Interviewer: What is the target, and where does the binder sit?

Designer: It is a polymerase beta nucleotidyltransferase domain-containing protein. An 82-residue minibinder lays its second and third helices across a hydrophobic patch, nearby charged residues and a loop. Every judgement of binding here comes from scoring predicted structures, with nothing measured.

Interviewer: The target sequence is MKSKSTVYESSLELLKDVARDVFKGENVTVILFGSRGRGDYLETSDMDVGILSKGEVDKSKITLFRERIENSNMPYKVDVVDLSQASKEFTQVVLKEGVIIWES

The starting binder, our first reference, is MSEKDRAFLERIRRLLQREVKKALAEAEHSRLRREERARRFLMRLGKVLSREIEKHGVSSEIKERAYAIEEAAFAEFVRLTQ

This is the structural model for those sequences.
């Protein structure tokens, strides 16, 4: 019997696909953090996603990323954080607990 | 510093203080270890703050002042939940 993709697994693939399309040509790392990054999530938990740039990121790309997800069949609420607008301390926790899901 | 910048920082102080009050109330009944509770609170503050900074588009100087407000709110929570 073949294993089925879960709703969660297909949602991760959607995030990766959107990140690839939107951030092509950028220098960013996309990180899943929060409970889903830690592995202690509930089925109803949000998806917390951080965008870490190695330089300046085009802010319109982050807006586009949010819009693509919002217009998709994503069953989870996705909270997108532009880490260039976050404190160093917050970013360090994201990096410590998070999982890279896409990187350019 | 402009009036707009001053208003922004005052708004940040109010928002983050509200988060501290909520988290203190939650902490009274939390089963989380102290360290994990503090980490989750910092994550909550950071999400609120980064969203506000993104919305308002403030200078680097004002961002650093906002980060200091975040740090102060976090330290207060840690102190009160030891």
């Amino acid at each position: 019997m073949k294993s089925k993709s879960t709703v969660y697994e297909s949602s991760l693939e959607l995030l990766k696909d959107v990140a690839r399309d939107v951030f092509k040509g950028e220098n960013v790392t996309v990180i899943l953090f929060g409970s889903r990054g830690r592995g202690d999530y509930l089925e109803t938990s949000d998806m917390d996603v951080g965008i870490l740039s190695k330089g300046e990121v085009d802010k319109s790309k982050i807006t586009l990323f949010r819009e693509r997800i919002e217009n998709s069949n994503m069953p989870y609420k996705v909270d997108v954080v532009d880490l260039s607008q976050a404190s160093k301390e917050f970013t360090q926790v994201v990096l410590k607990e998070g999982v890279i899901i896409w990187e350019s | 510093m402009s009036e707009k910048d001053r208003a922004f920082l005052e708004r940040i102080r109010r928002l983050l203080q509200r988060e501290v009050k909520k988290a203190l109330a939650e902490a009274e009944h939390s089963r989380l270890r102290r360290e994990e509770r503090a980490r989750r609170f910092l994550m909550r503050l950071g999400k609120v703050l980064s969203r506000e900074i993104e919305k308002h588009g403030v200078s680097s100087e004002i961002k650093e002042r906002a980060y200091a407000i975040e740090e102060a709110a976090f330290a207060e929570f840690v102190r009160l939940t030891q």

How does E36R/E54M/Y67F compare?

Designer: It is expected to be a weaker binder. Helix 2 gives up salt bridges to target R38 and R66. On helix 3, phenylalanine still touches target A86 and S87 but lacks the hydroxyl that bonded to the A86 backbone. Any of these losses could matter.

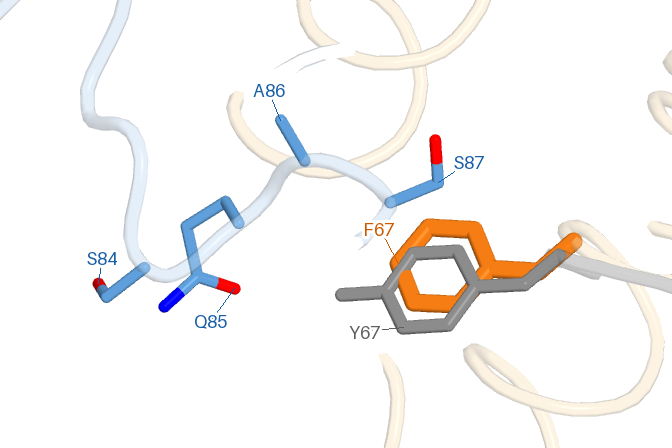
Y67F beside target residues S84 to S87, with the old side chain gray, the new one orange and the target blue. The close-ups each come from a single predicted structure, whose polar contacts are dashed; the text follows the consensus of the predictions, so the two can differ.

Interviewer: What about M43V/S50A/Y67G?

Designer: Predicted affinity is about unchanged, so the reference stays. Valine keeps target F33, F90 and V93 but loses V94, alanine adds target Q85, and glycine lets go of the loop. Gains and losses may cancel.

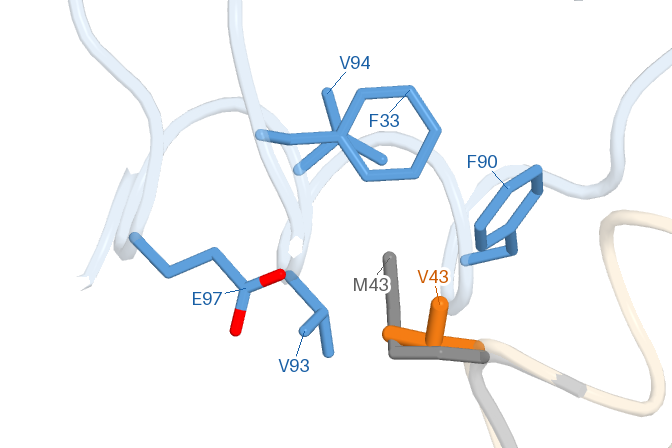
M43V among target F33, F90, V93 and V94.

Interviewer: And S50A alone, on helix 2?

Designer: Predicted affinity increases, making this the reference. Serine lay against target A86, while alanine meets both Q85 and A86. A methyl group probably suits this close approach better than a hydroxyl that must shed water. The gain comes although binder E36 loses its bridge to target R38.

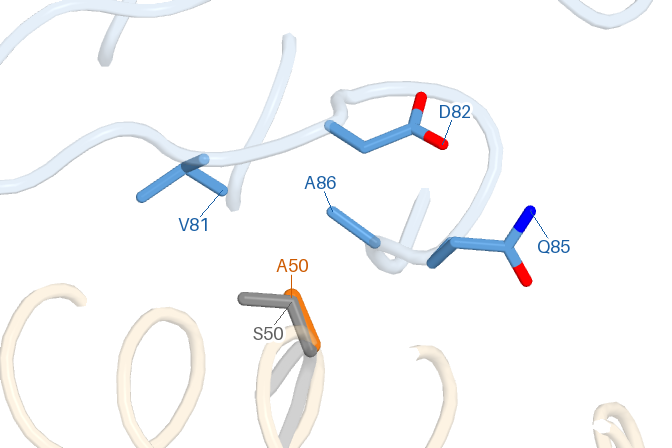
S50A beside target Q85 and A86.

Interviewer: What does K47R/E70Q do on that background?

Designer: It is predicted to bind worse. The helix 2 lysine bridged target D48 and D79, whereas arginine bridges only D48, perhaps fitting that pair less well. Glutamine preserves the hydrogen bond to target S87, but binder R40 loses its bridge to target D40.

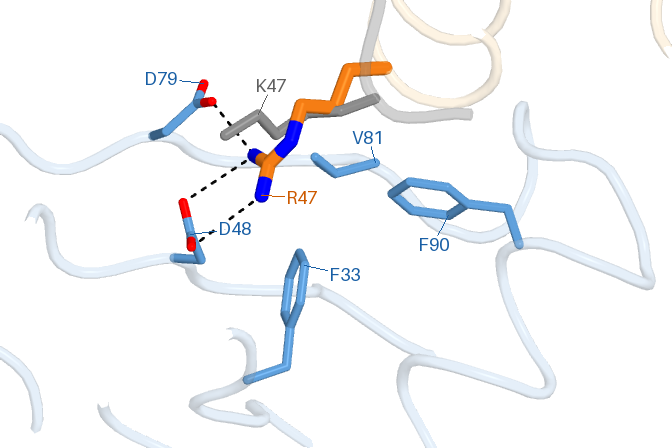
K47R near target D48, D79, V81 and F90.

Interviewer: How does M43V/Y67Q/E76L fare?

Designer: It is inferior by the score. Glutamine bonds to the backbone of target A86 but no longer covers Q85 and A86 as the ring did, a plausible cost. Valine again loses target V94, and binder position 76 has no steady contact either way.

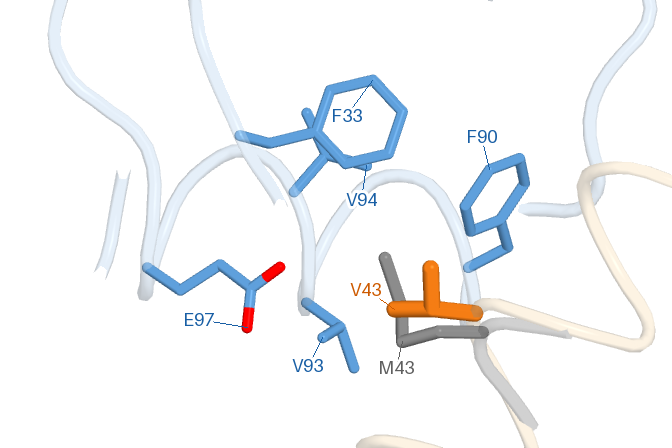
M43V with target F33, F90, V93 and V94.

Interviewer: And L16F/M43Y/Y67R?

Designer: By the model, this mutant is far less likely to bind. It cannot be placed reliably, so no new contacts explain the result. Tyrosine might crowd the hydrophobic patch, but the other replacements could equally be responsible.

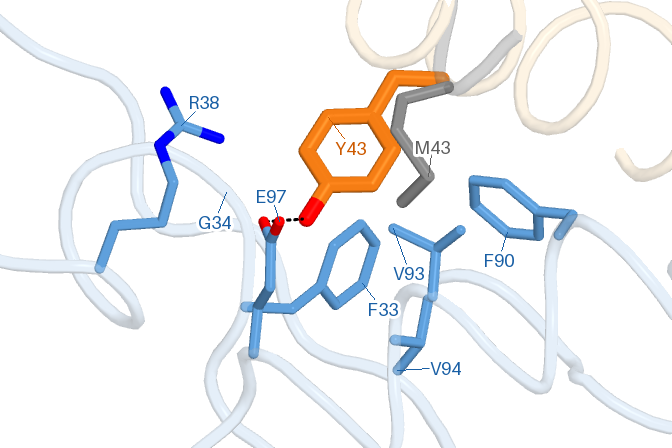
M43Y with target F33, R38, F90 and V93.

Interviewer: What happens with R18K/Y67W?

Designer: It is expected to be a stronger binder, and both replacements join the reference. Tryptophan lies across target Q85, A86 and S87, keeping the backbone hydrogen bond to Q85 though not to A86. Its broader ring may cover the loop better. Binder position 18, on helix 1, stays off the interface, but its effect is not separated.

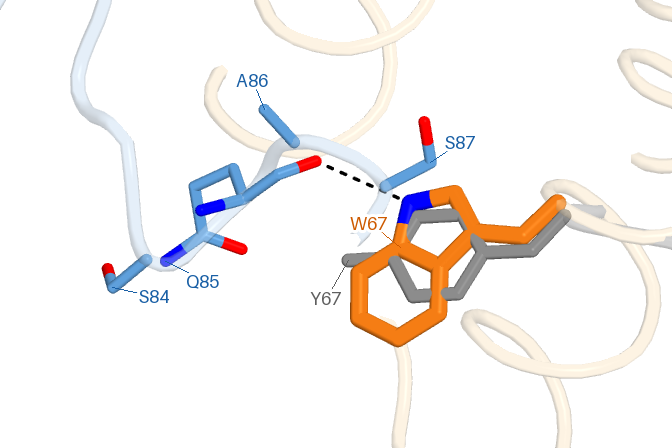
Y67W alongside target Q85, A86 and S87.

Interviewer: What about R39Q/R40E/R51L, all on helix 2?

Designer: It is about level by the score and is not kept. Glutamine still rests on target V93. Binder position 40 loses both attraction to target D40 and repulsion from R38, while leucine removes a like charge near target R66 but only grazes it. These trades may balance.

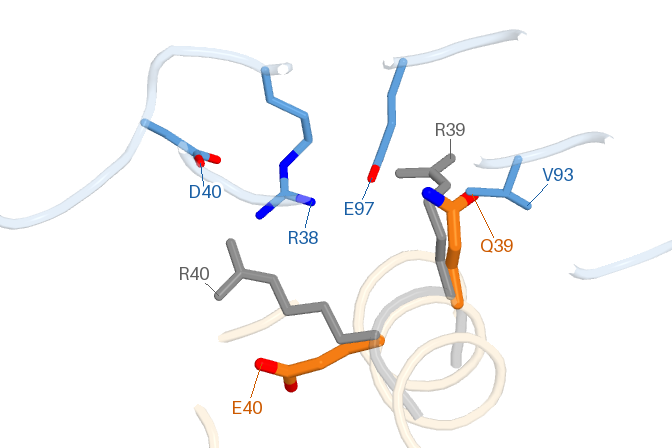
R39Q/R40E near target R38, D40, V93 and E97.

Interviewer: And L42R by itself, on the same helix?

Designer: Predicted affinity decreases sharply. Leucine sat against target E89, while arginine only brushes E89 and F90, forming no salt bridge despite the opposite charge. Binder A50 also leaves target Q85 and A86, suggesting that leucine helps seat the helix.

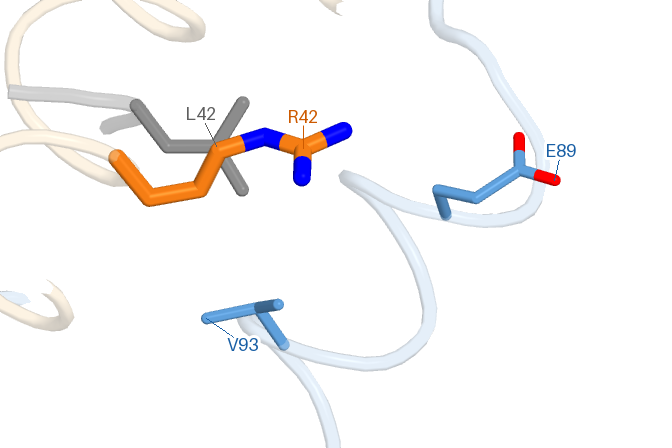
L42R near target E89 and V93.

Interviewer: How about I12M/E19Q/M43V?

Designer: It is predicted to bind better and becomes the reference. Valine touches target F33, F90 and V93, as methionine did, and the helix 1 replacements make no steady contact. Binder L42 gains target F90, and binder E36 regains its bridge to target R38. A shorter side chain may let the helix settle, but no mutant isolates valine.

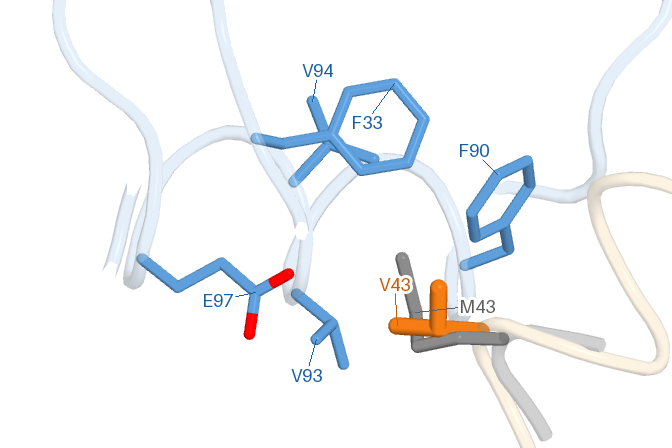
M43V facing target F33, F90 and V93.

Interviewer: What does E36R/K63H give?

Designer: A much weaker binder is expected. On helix 3, histidine gains a hydrogen bond and closer contact with target Q85, but arginine removes the bridge to target R38. Both mutants containing E36R fall behind, which hints that the acid matters.

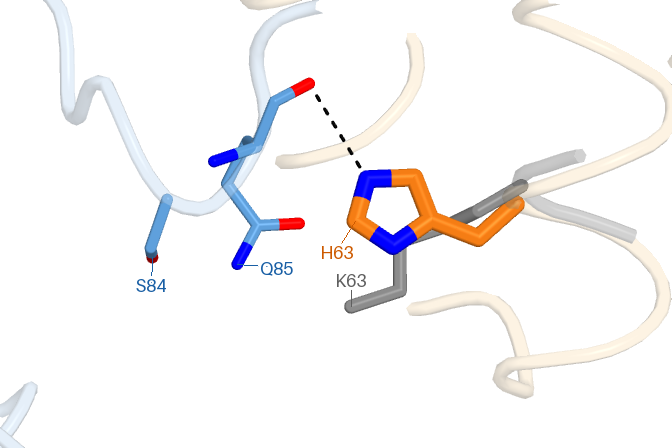
K63H beside target S84 and Q85.

Interviewer: And G46A/I53R/K63H?

Designer: It is far inferior by the score, with no dependable arrangement to inspect. In the reference, binder G46 skims target F90 and binder I53 leans on target Q85. Added bulk or charge along helix 2 might interfere, but that is conjecture.

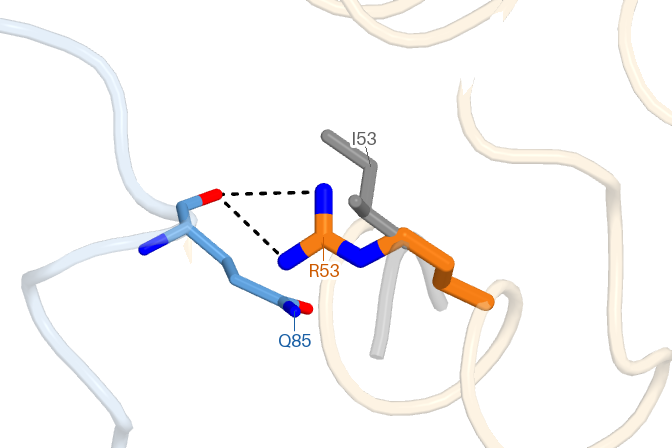
I53R with target Q85.

Interviewer: What about W67Q alone?

Designer: It is predicted to bind far worse. Glutamine offers a backbone hydrogen bond to target A86, yet lies against only S87, where tryptophan spanned Q85 through S87. Binder A50 loses target A86 too. A hydrogen bond apparently cannot substitute for the ring's broad surface.

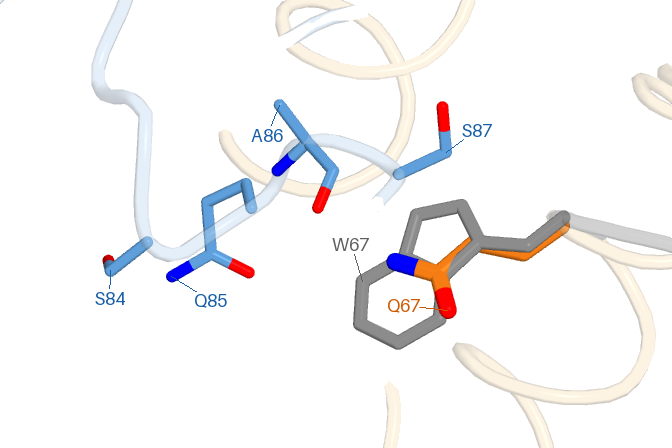
W67Q alongside target Q85, A86 and S87.

Interviewer: How does V43I/I53L/K63Y compare?

Designer: There is a large decrease in predicted affinity. Isoleucine additionally reaches target E97 and tyrosine bonds to the backbone of target D82, but leucine loses target Q85. Binder K47 leaves target F90, and binder A50 leaves the loop. The new contacts may come at the price of shifting helix 2.

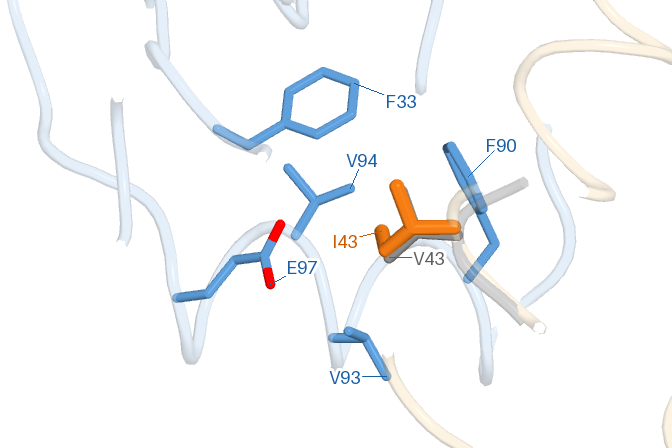
V43I among target F33, F90, V93 and E97.

Interviewer: And L42I/K47L/E54I?

Designer: Binding is much less likely, by the model. Binder I42 adds target V93, but the other replacements erase salt bridges to target D48, D79 and R66. Hydrocarbon now lies against charged groups, probably a poor exchange.

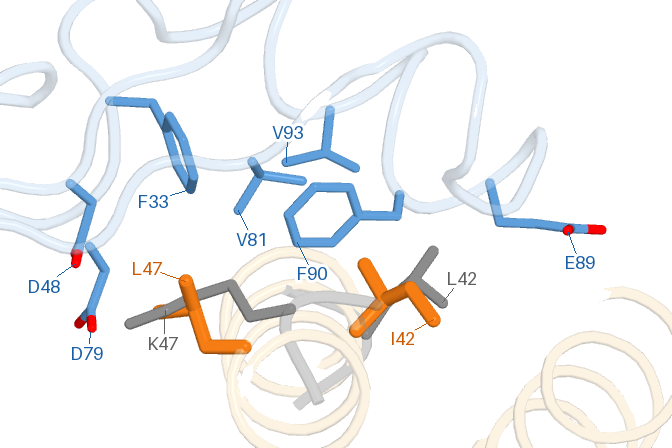
K47L/L42I near target F33, D48, D79, E89 and F90.

Interviewer: What happens with R40K/L42K?

Designer: It is expected to be a far weaker binder. Binder K40 keeps arginine's contacts with target R38 and D40, but binder K42 only grazes target F90 and V93, and binder V43 loses both. As with L42R, a positive charge here seems to unsettle the packing.

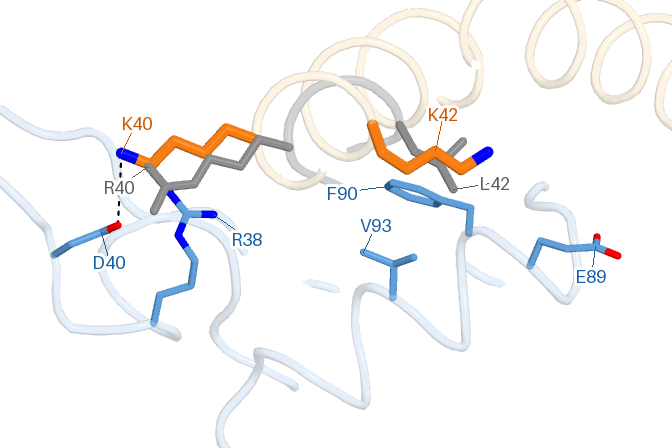
R40K/L42K near target R38, D40, E89, F90 and V93.

Interviewer: Which design comes out best overall?

Designer: The one carrying I12M/R18K/E19Q/M43V/S50A/Y67W. It is predicted to bind far better than the start, with a confidently modelled interface.

Its sequence is MSEKDRAFLERMRRLLQKQVKKALAEAEHSRLRREERARRFLVRLGKVLAREIEKHGVSSEIKERAWAIEEAAFAEFVRLTQ

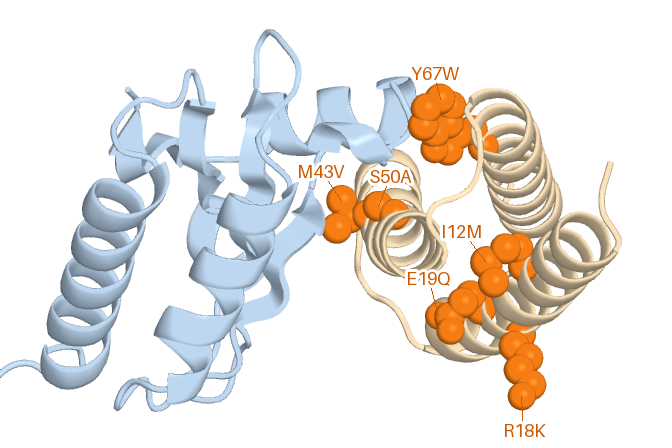
The final complex, with the target pale blue, the binder pale orange and side chains that differ from the start as orange spheres.

Interviewer: So what does this target want from a binder?

Designer: The predictions favor close nonpolar contact along helix 2: L42 against target E89 and F90, V43 against target F33, F90 and V93, and a small A50, with I53, beside target Q85. On helix 3 they favor a broad aromatic, W67, over target Q85 to S87, while binder E70 hydrogen bonds to S87. Single replacements give the clearest support at binder positions 42, 50 and 67.

They also favor keeping the salt bridges from binder K47 to target D48 and D79, binder E54 to target R66, and binder E36 to target R38, though that evidence comes from combined replacements. Binder positions 39, 40 and 51 appear more tolerant. The predictions argue against a positive charge at 42, glutamine at 67 and, less certainly, bulk at 43 or trading those salt bridges for hydrophobic contacts.